# A nanobody against an OmpR/PhoB-type domain, mutation by mutation

The target was an OmpR/PhoB-type domain-containing protein from Alphaproteobacteria, and the sequence used may be a single domain of it. The site lay mostly on short strands and their neighboring loops. Nothing here rests on a binding measurement: every structure and every effect is a prediction.

Target sequence: MKPTAYYERRIVELETEVERLTQVAEADRGKRAPLEWGLTPAENAIVCRLAFRELASVESLRMAAGSKSNGTVRVQLHNAKRKLKPHGYTIRNIYGHGYTVSDRLKLKREICGA

Starting nanobody: QVQLVESGGGLVQAGGSLRLSCAASGRIDSNYVMGWFRQAPGKERDIVAAIFWSGGTAYYADSVKGRFTISRDNAKNTVYLQMNSLKPEDTAVYYCNAFNIDGGPGPEDGSWGQGTQVTVSS

Modelled complex:
Amino acid sequence: MKPTAYYERRIVELETEVERLTQVAEADRGKRAPLEWGLTPAENAIVCRLAFRELASVESLRMAAGSKSNGTVRVQLHNAKRKLKPHGYTIRNIYGHGYTVSDRLKLKREICGA
Amino acid sequence: QVQLVESGGGLVQAGGSLRLSCAASGRIDSNYVMGWFRQAPGKERDIVAAIFWSGGTAYYADSVKGRFTISRDNAKNTVYLQMNSLKPEDTAVYYCNAFNIDGGPGPEDGSWGQGTQVTVSS
Repeated sequence: MKPTAYYERRIVELETEVERLTQVAEADRGKRAPLEWGLTPAENAIVCRLAFRELASVESLRMAAGSKSNGTVRVQLHNAKRKLKPHGYTIRNIYGHGYTVSDRLKLKREICGA
Repeated sequence: QVQLVESGGGLVQAGGSLRLSCAASGRIDSNYVMGWFRQAPGKERDIVAAIFWSGGTAYYADSVKGRFTISRDNAKNTVYLQMNSLKPEDTAVYYCNAFNIDGGPGPEDGSWGQGTQVTVSS
């Protein structure tokens, strides 16, 4: 196999995987919590991911938010928790394995573009 | 607050199976997570499996994945733990837990059953 043929095949494989991961990351595209809650775009993505799944891993939330690190996601989660509290929603880490939100079905109904 | 009553513990040979049941009294709503913890002598109480009451999403500790199955029956307000391929290391007191996601920091602030002994002989 020529070296260029190897790299061409590898590029196609990587492009295919990038497309798959992008579709997972953007699964909730267009969904938006009420604007008056003051969520940034990343925080909105996190809140929407939590609203449409009973349990979301930190990696799933990172992909939704488009964040480069789990540390950044944890800061975004902290800010989202603070902004949701006045509206009656609690975000919790469950057994160190992922995050969930209270009253998820009610929250889901407040999100536009569902 | 809910009250929890466990049953189904006992003595079983390694490789055997047991099914634990936990009946809840009181109101269980969509914010509840129910589950099973276990405590072996001289060890801390550890999570085994949990299930979200609303949608039924299940969580399993790594040590029991593929061997244990948690399930629920909403009509009976009951959670089950099917334990297959039991090992001596599974020997412990098994506790049912129910906690409300809004009701405190975690399972420690929820309701606990009395515990049921599971003993797995080699």

Numbering runs sequentially along each chain, not by an antibody scheme. In the starting model, the nanobody's CDR1 met target S102 and D103, CDR2 met target E54, L55, H97 and T100, and CDR3 ran along target T90, R92 and I94. Framework, CDR2 and CDR3 residues gathered around target Y95.

A script chose the mutations, which are all in the nanobody. Each design was built on the best one so far, the incumbent, and compared with it.

## The three loops at target R92, D103 and E54

The first design, G104Q, came out level with the starting nanobody in the prediction. In CDR3, G104 had made a backbone hydrogen bond to target R92, whereas the glutamine found no lasting contact. That bond appeared dispensable, but the mutation offered no advantage and was not kept.

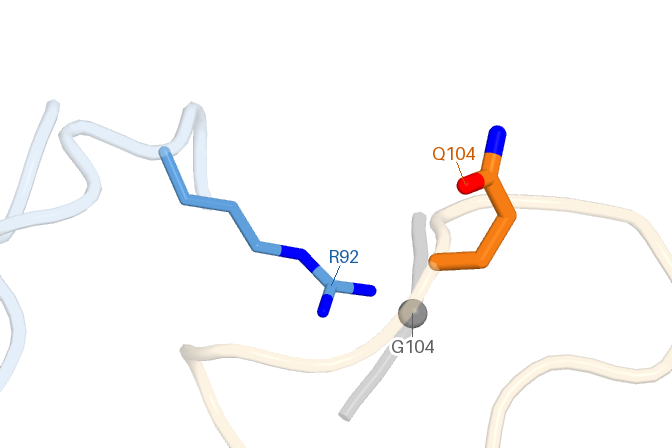
G104Q near target R92, with the old side chain in gray, the new one in orange and target residues in blue. Throughout, dashed lines are the polar contacts of just the one model drawn; the description keeps to bonds found in a majority of the models.

N31L was predicted to bind much more weakly. The asparagine in CDR1 had rested against target S102 and hydrogen-bonded to both the backbone and side chain of target D103. Leucine is similar in size but has no polar group to make those bonds, which may be why the model could no longer place the nanobody reliably.

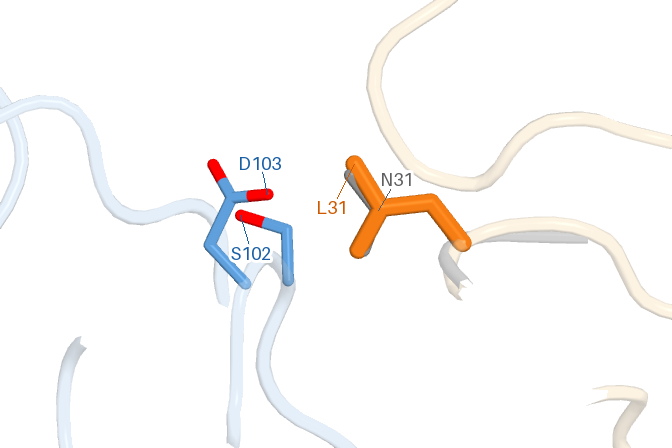
N31L overlaid on the earlier design's pose, with target S102 and D103.

F52L brought a large predicted loss. The CDR2 phenylalanine had lain against target E54, L55 and T100, and with leucine no dependable complex emerged. Both side chains are hydrophobic, so the likely difference was the broad, flat ring, which can span more surface than a branched chain.

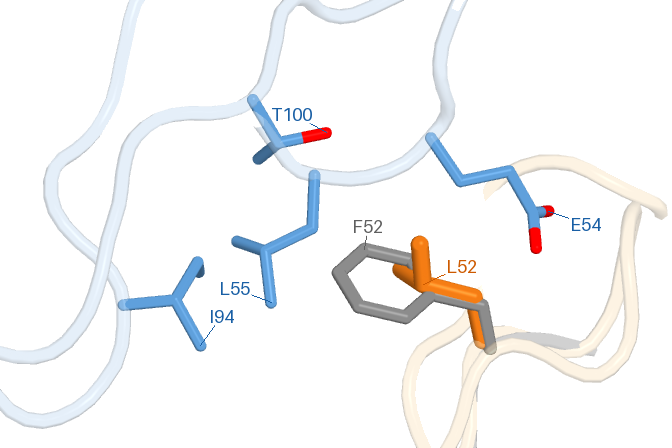
F52L overlaid on the earlier design's pose, with target E54, L55, I94 and T100.

N31D+G104E was far less likely to bind, by the model, and its position on the target was uncertain. Aspartate keeps the shape of N31 but cannot donate the amide's hydrogen bonds, and it would put a negative charge beside target D103. That is a plausible cause, although the glutamate replacing G104 near target R92 could have contributed.

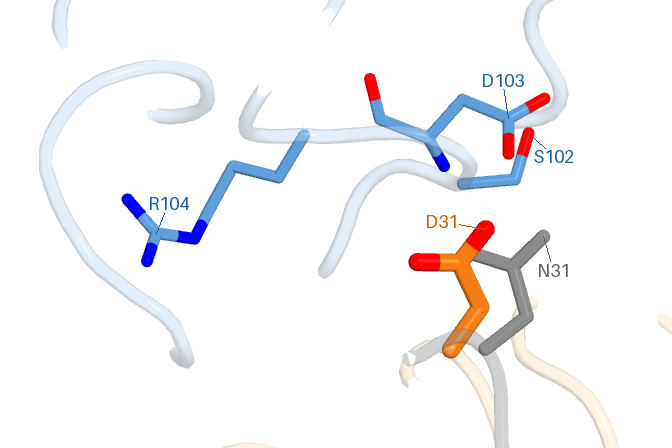
N31D overlaid on the earlier design's pose, with target S102, D103 and R104.

A58T+G103S came out ahead in the prediction and became the incumbent. Position 58 in CDR2 had no persistent target contact as either alanine or threonine. In CDR3, the new S103 just brushed target R92, which the glycine had not, and binder D102 now also leaned on target S102. These small changes do not clearly explain the gain, and neither mutation was tested alone.

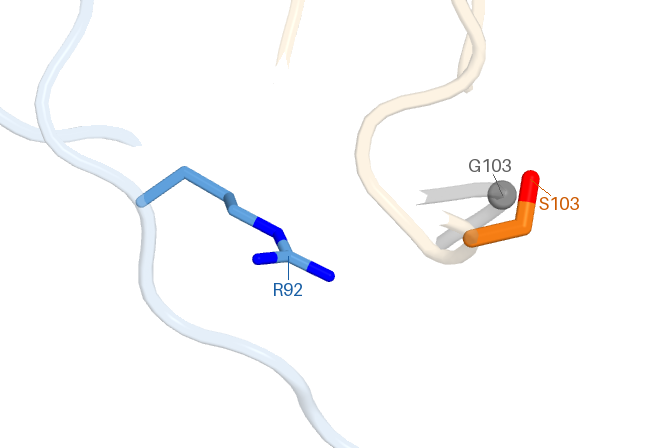
G103S beside target R92.

## Around target Y95, H97 and T100

N31H+V33W fell far behind the new incumbent in the prediction, with no clear binding mode. Histidine may not have reproduced the bonds from N31 to target D103. Tryptophan, meanwhile, needed much more room than V33, which had sat against target Y95. Either CDR1 mutation could have been responsible.

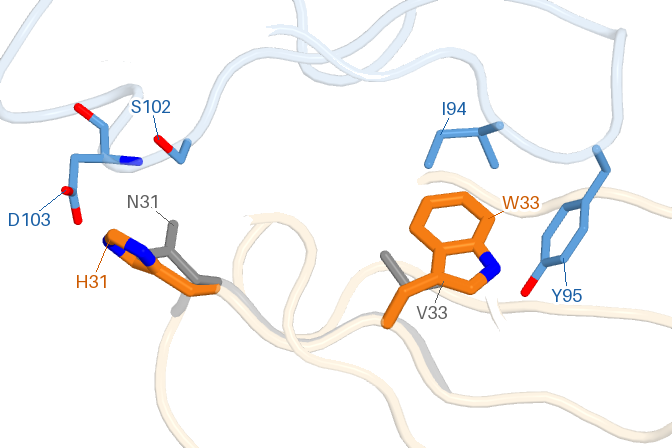
N31H+V33W overlaid on the earlier design's pose, with target I94, Y95, S102 and D103.

G55H+Y59Q was predicted to be very harmful, and the model settled on no arrangement for the complex. G55 had offered a backbone hydrogen bond to target E54, from a stretch of CDR2 that may need glycine's flexibility. Y59 had touched target Y95 and H97 and hydrogen-bonded to the latter. Glutamine can form such bonds but lacks the ring, so both mutations put something at risk.

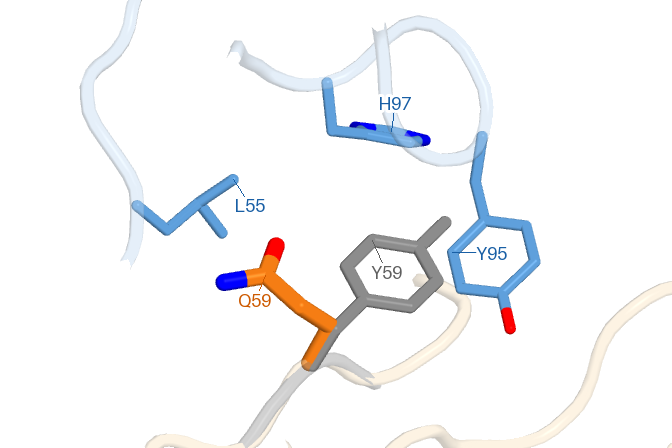
Y59Q overlaid on the earlier design's pose, with target L55, Y95 and H97.

With I101S, predicted binding weakened sharply. This CDR3 isoleucine had nestled among target R92, T100 and S102 while its backbone hydrogen-bonded to R92. The serine variant could not be placed with confidence. Serine retains the same backbone groups, so the loss probably came from removing the hydrophobic bulk that helped seat them.

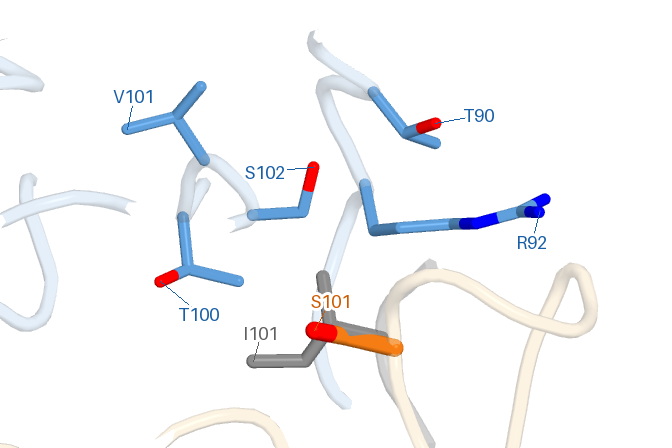
I101S overlaid on the earlier design's pose, with target T90, R92, T100, V101 and S102.

F52W was predicted to be harmless, but no real improvement. Tryptophan kept the phenylalanine's contacts with target E54, L55 and T100, reached target I94, and hydrogen-bonded to T100 and the E54 backbone. Taken with F52L, this suggested that an aromatic ring mattered here and that extra contacts need not add up to a gain. F52 stayed.

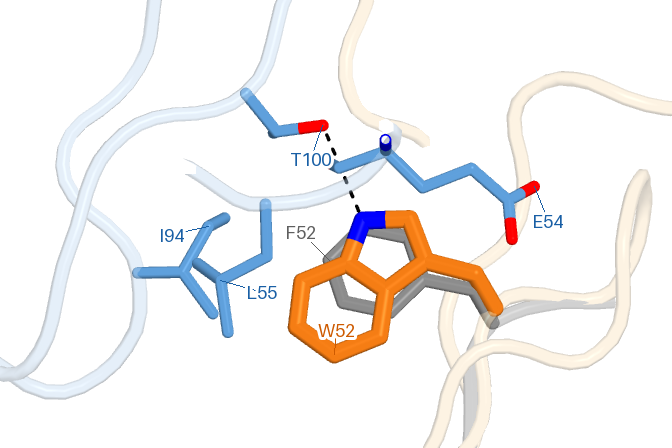
F52W with target E54, L55, I94 and T100.

A50L+P105I led to a steep predicted loss and an unresolved binding position. A50 in CDR2 had sat directly against target Y95, where leucine may have been too large. P105 had only grazed target R92, but replacing a proline could have reshaped CDR3. The two effects could not be separated.

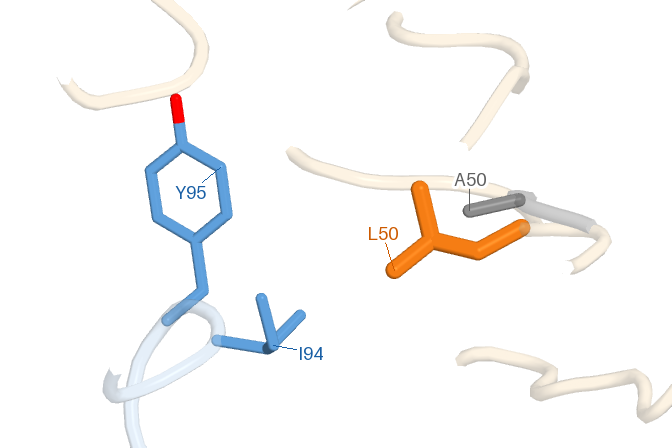
A50L with target I94 and Y95.

P107Y was predicted to bind more tightly and took over as the incumbent. Both the old proline and the new tyrosine in CDR3 lay against target Y95, so the partner did not change. A tyrosine ring plausibly covered that aromatic side chain better, though freeing the backbone from proline might also have helped. As a lone mutation, it could take the credit.

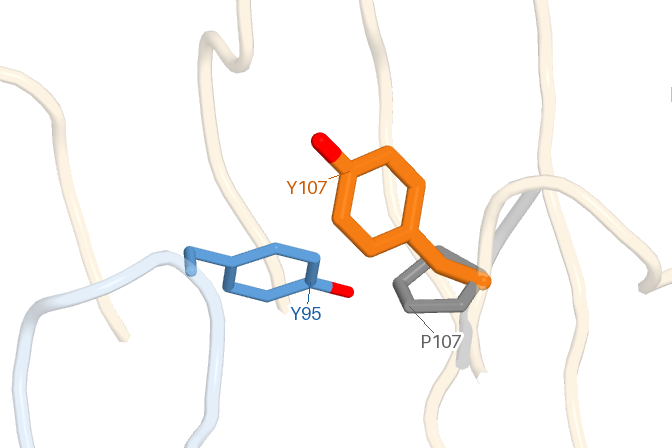
P107Y beside target Y95.

## CDR3 along the strands and CDR2 at target E54

V33I+I101T came out well behind in the prediction, without a trustworthy model of the complex. Isoleucine added bulk where V33 met target Y95. Threonine put a smaller, polar side chain where I101 had covered target T100 and S102. The latter echoed I101S, but V33I may have shared the blame.

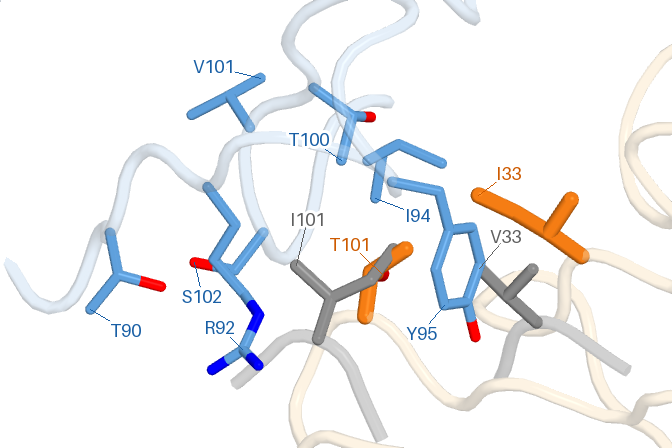
V33I+I101T with target T90, R92, I94, Y95, T100, V101 and S102.

For G56N+D102L, the model made binding much less likely and found no convincing placement. G56 had made a backbone hydrogen bond to target E54. Binder D102 had hydrogen-bonded to target T90 and S102, while sitting close to the like charge of target D103. Leucine would remove that repulsion but offer no polar interaction in return, and asparagine might have strained the CDR2 turn.

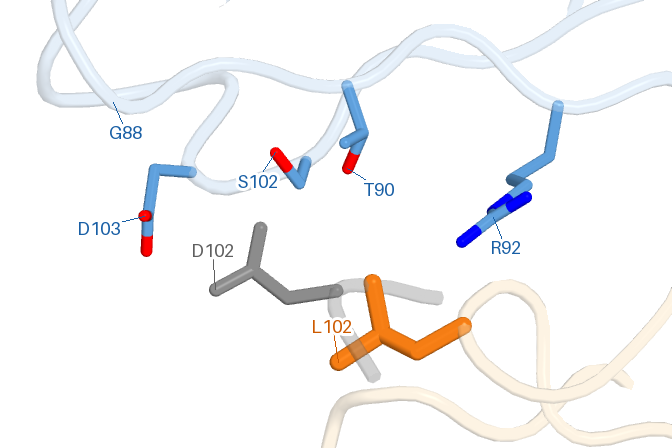
D102L with target G88, T90, R92, S102 and D103.

F99D+I101V produced a large predicted loss. F99 in CDR3 had packed against target I94 and Y95, and the aspartate traded those contacts for a salt bridge with target R92. V101 touched target R92, T100 and S102 but lacked the isoleucine's backbone hydrogen bond to R92. The new charge pair apparently could not make up for what the two mutations gave away.

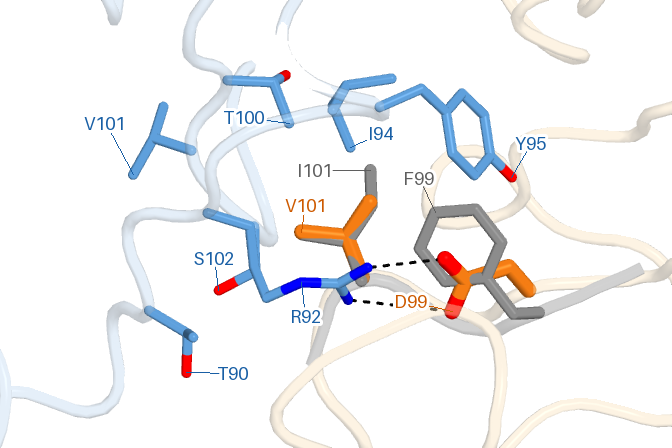
F99D+I101V with target T90, R92, I94, Y95, T100, V101 and S102.

G55F+Y107S was predicted to bind far more weakly, and the nanobody's orientation became uncertain. Phenylalanine put a large ring on the glycine whose backbone had bonded to target E54. Serine removed the ring that Y107 had set against target Y95. Crowding in CDR2, lost packing in CDR3, or both could account for the result.

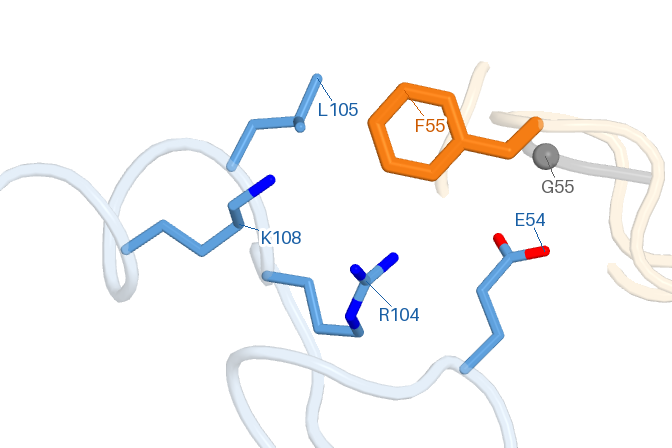
G55F with target E54, R104, L105 and K108.

By the model, T57V was severely harmful. T57 in CDR2 had pressed against target E54 and hydrogen-bonded to it through both backbone and side chain. Valine has almost the same shape, with a methyl in place of the hydroxyl, yet it gave no reliable complex. That pointed to the hydroxyl's bond with the glutamate as an important part of the interface.

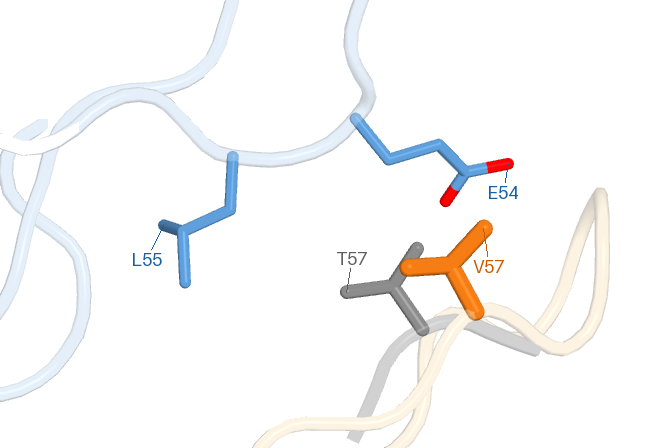
T57V with target E54 and L55.

I101T+G106D trailed the incumbent by a wide margin in the prediction, with no well-defined binding mode. Threonine again reduced the hydrophobic surface facing target T100 and S102. G106 had only skimmed target R92, and although aspartate could in principle pair with that arginine, it would also restrict the loop. Any benefit was not enough, and neither mutation was isolated.

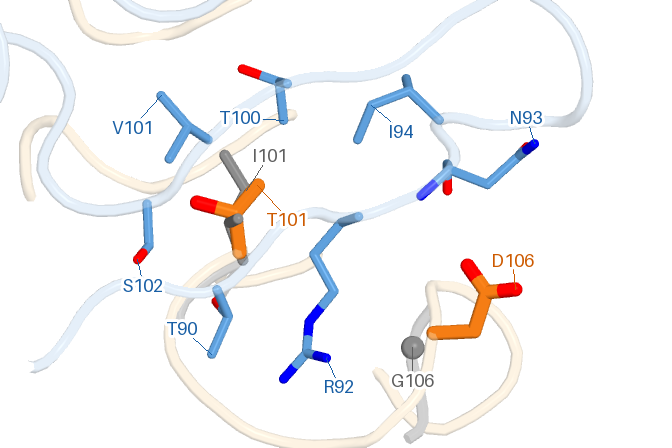
I101T+G106D with target T90, R92, N93, I94, T100, V101 and S102.

D102R+P105G gave a predicted gain and became the incumbent. Binder D102 had bonded to target T90 and S102 while sitting near the like charge of target D103. The arginine gave up those bonds for a salt bridge with D103 and a hydrogen bond to the backbone of target G88.

The rest of the interface adjusted too. Backbone bonding to target R92 was lost at binder positions 104 and 105 and gained at binder S103, leaving G105 only a faint touch. Binder N31 shifted its packing from target S102 to D103, and F52 lost a contact with target I94. Turning repulsion into attraction is the most natural explanation for the gain, but a more flexible loop may have played a part.

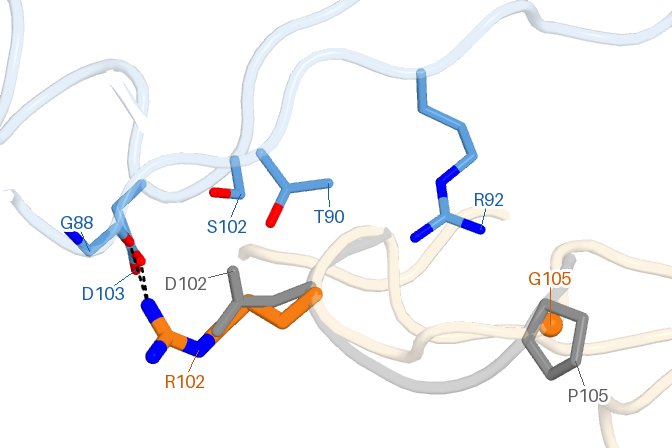
D102R+P105G with target G88, T90, R92, S102 and D103.

## The whole interface

That design was the best overall, carrying A58T+D102R+G103S+P105G+P107Y. It was predicted to bind much more tightly than the starting nanobody, though its modelled interface was only moderately confident.

Final nanobody: QVQLVESGGGLVQAGGSLRLSCAASGRIDSNYVMGWFRQAPGKERDIVAAIFWSGGTTYYADSVKGRFTISRDNAKNTVYLQMNSLKPEDTAVYYCNAFNIRSGGGYEDGSWGQGTQVTVSS

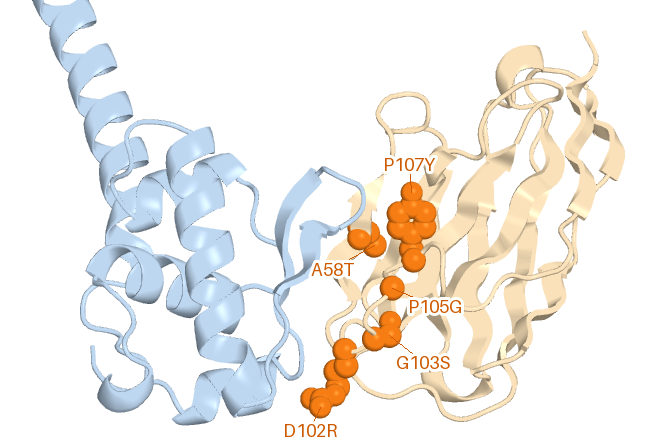
The final complex, with the target in pale blue, the nanobody in pale orange and side chains that differ from the start as orange spheres.

The predictions favored polar partners for the target's acidic residues. Target D103 suited the amide of binder N31 and, on the evidence of a paired mutation, an arginine at binder position 102. Target E54 suited the hydroxyl of binder T57 and backbone bonds from G55 and G56, glycines that were only replaced in pairs with other changes.

Elsewhere, the predictions favored hydrophobic packing: phenylalanine or tryptophan at binder position 52, over target L55 and T100, and isoleucine at binder position 101, over target T100 and S102. Around target Y95, they preferred tyrosine to proline at binder position 107, alongside the retained F37, I47, A50, Y59 and F99. Target R92 was held through the CDR3 backbone.

The clearest things to avoid were nonpolar replacements for binder N31 or T57, losing the ring at position 52, and a small polar residue at 101. Less certainly, the predictions argued against extra bulk at binder positions 33, 50, 55 and 56, against a negative charge facing target D103, and against giving up packing for a salt bridge to target R92.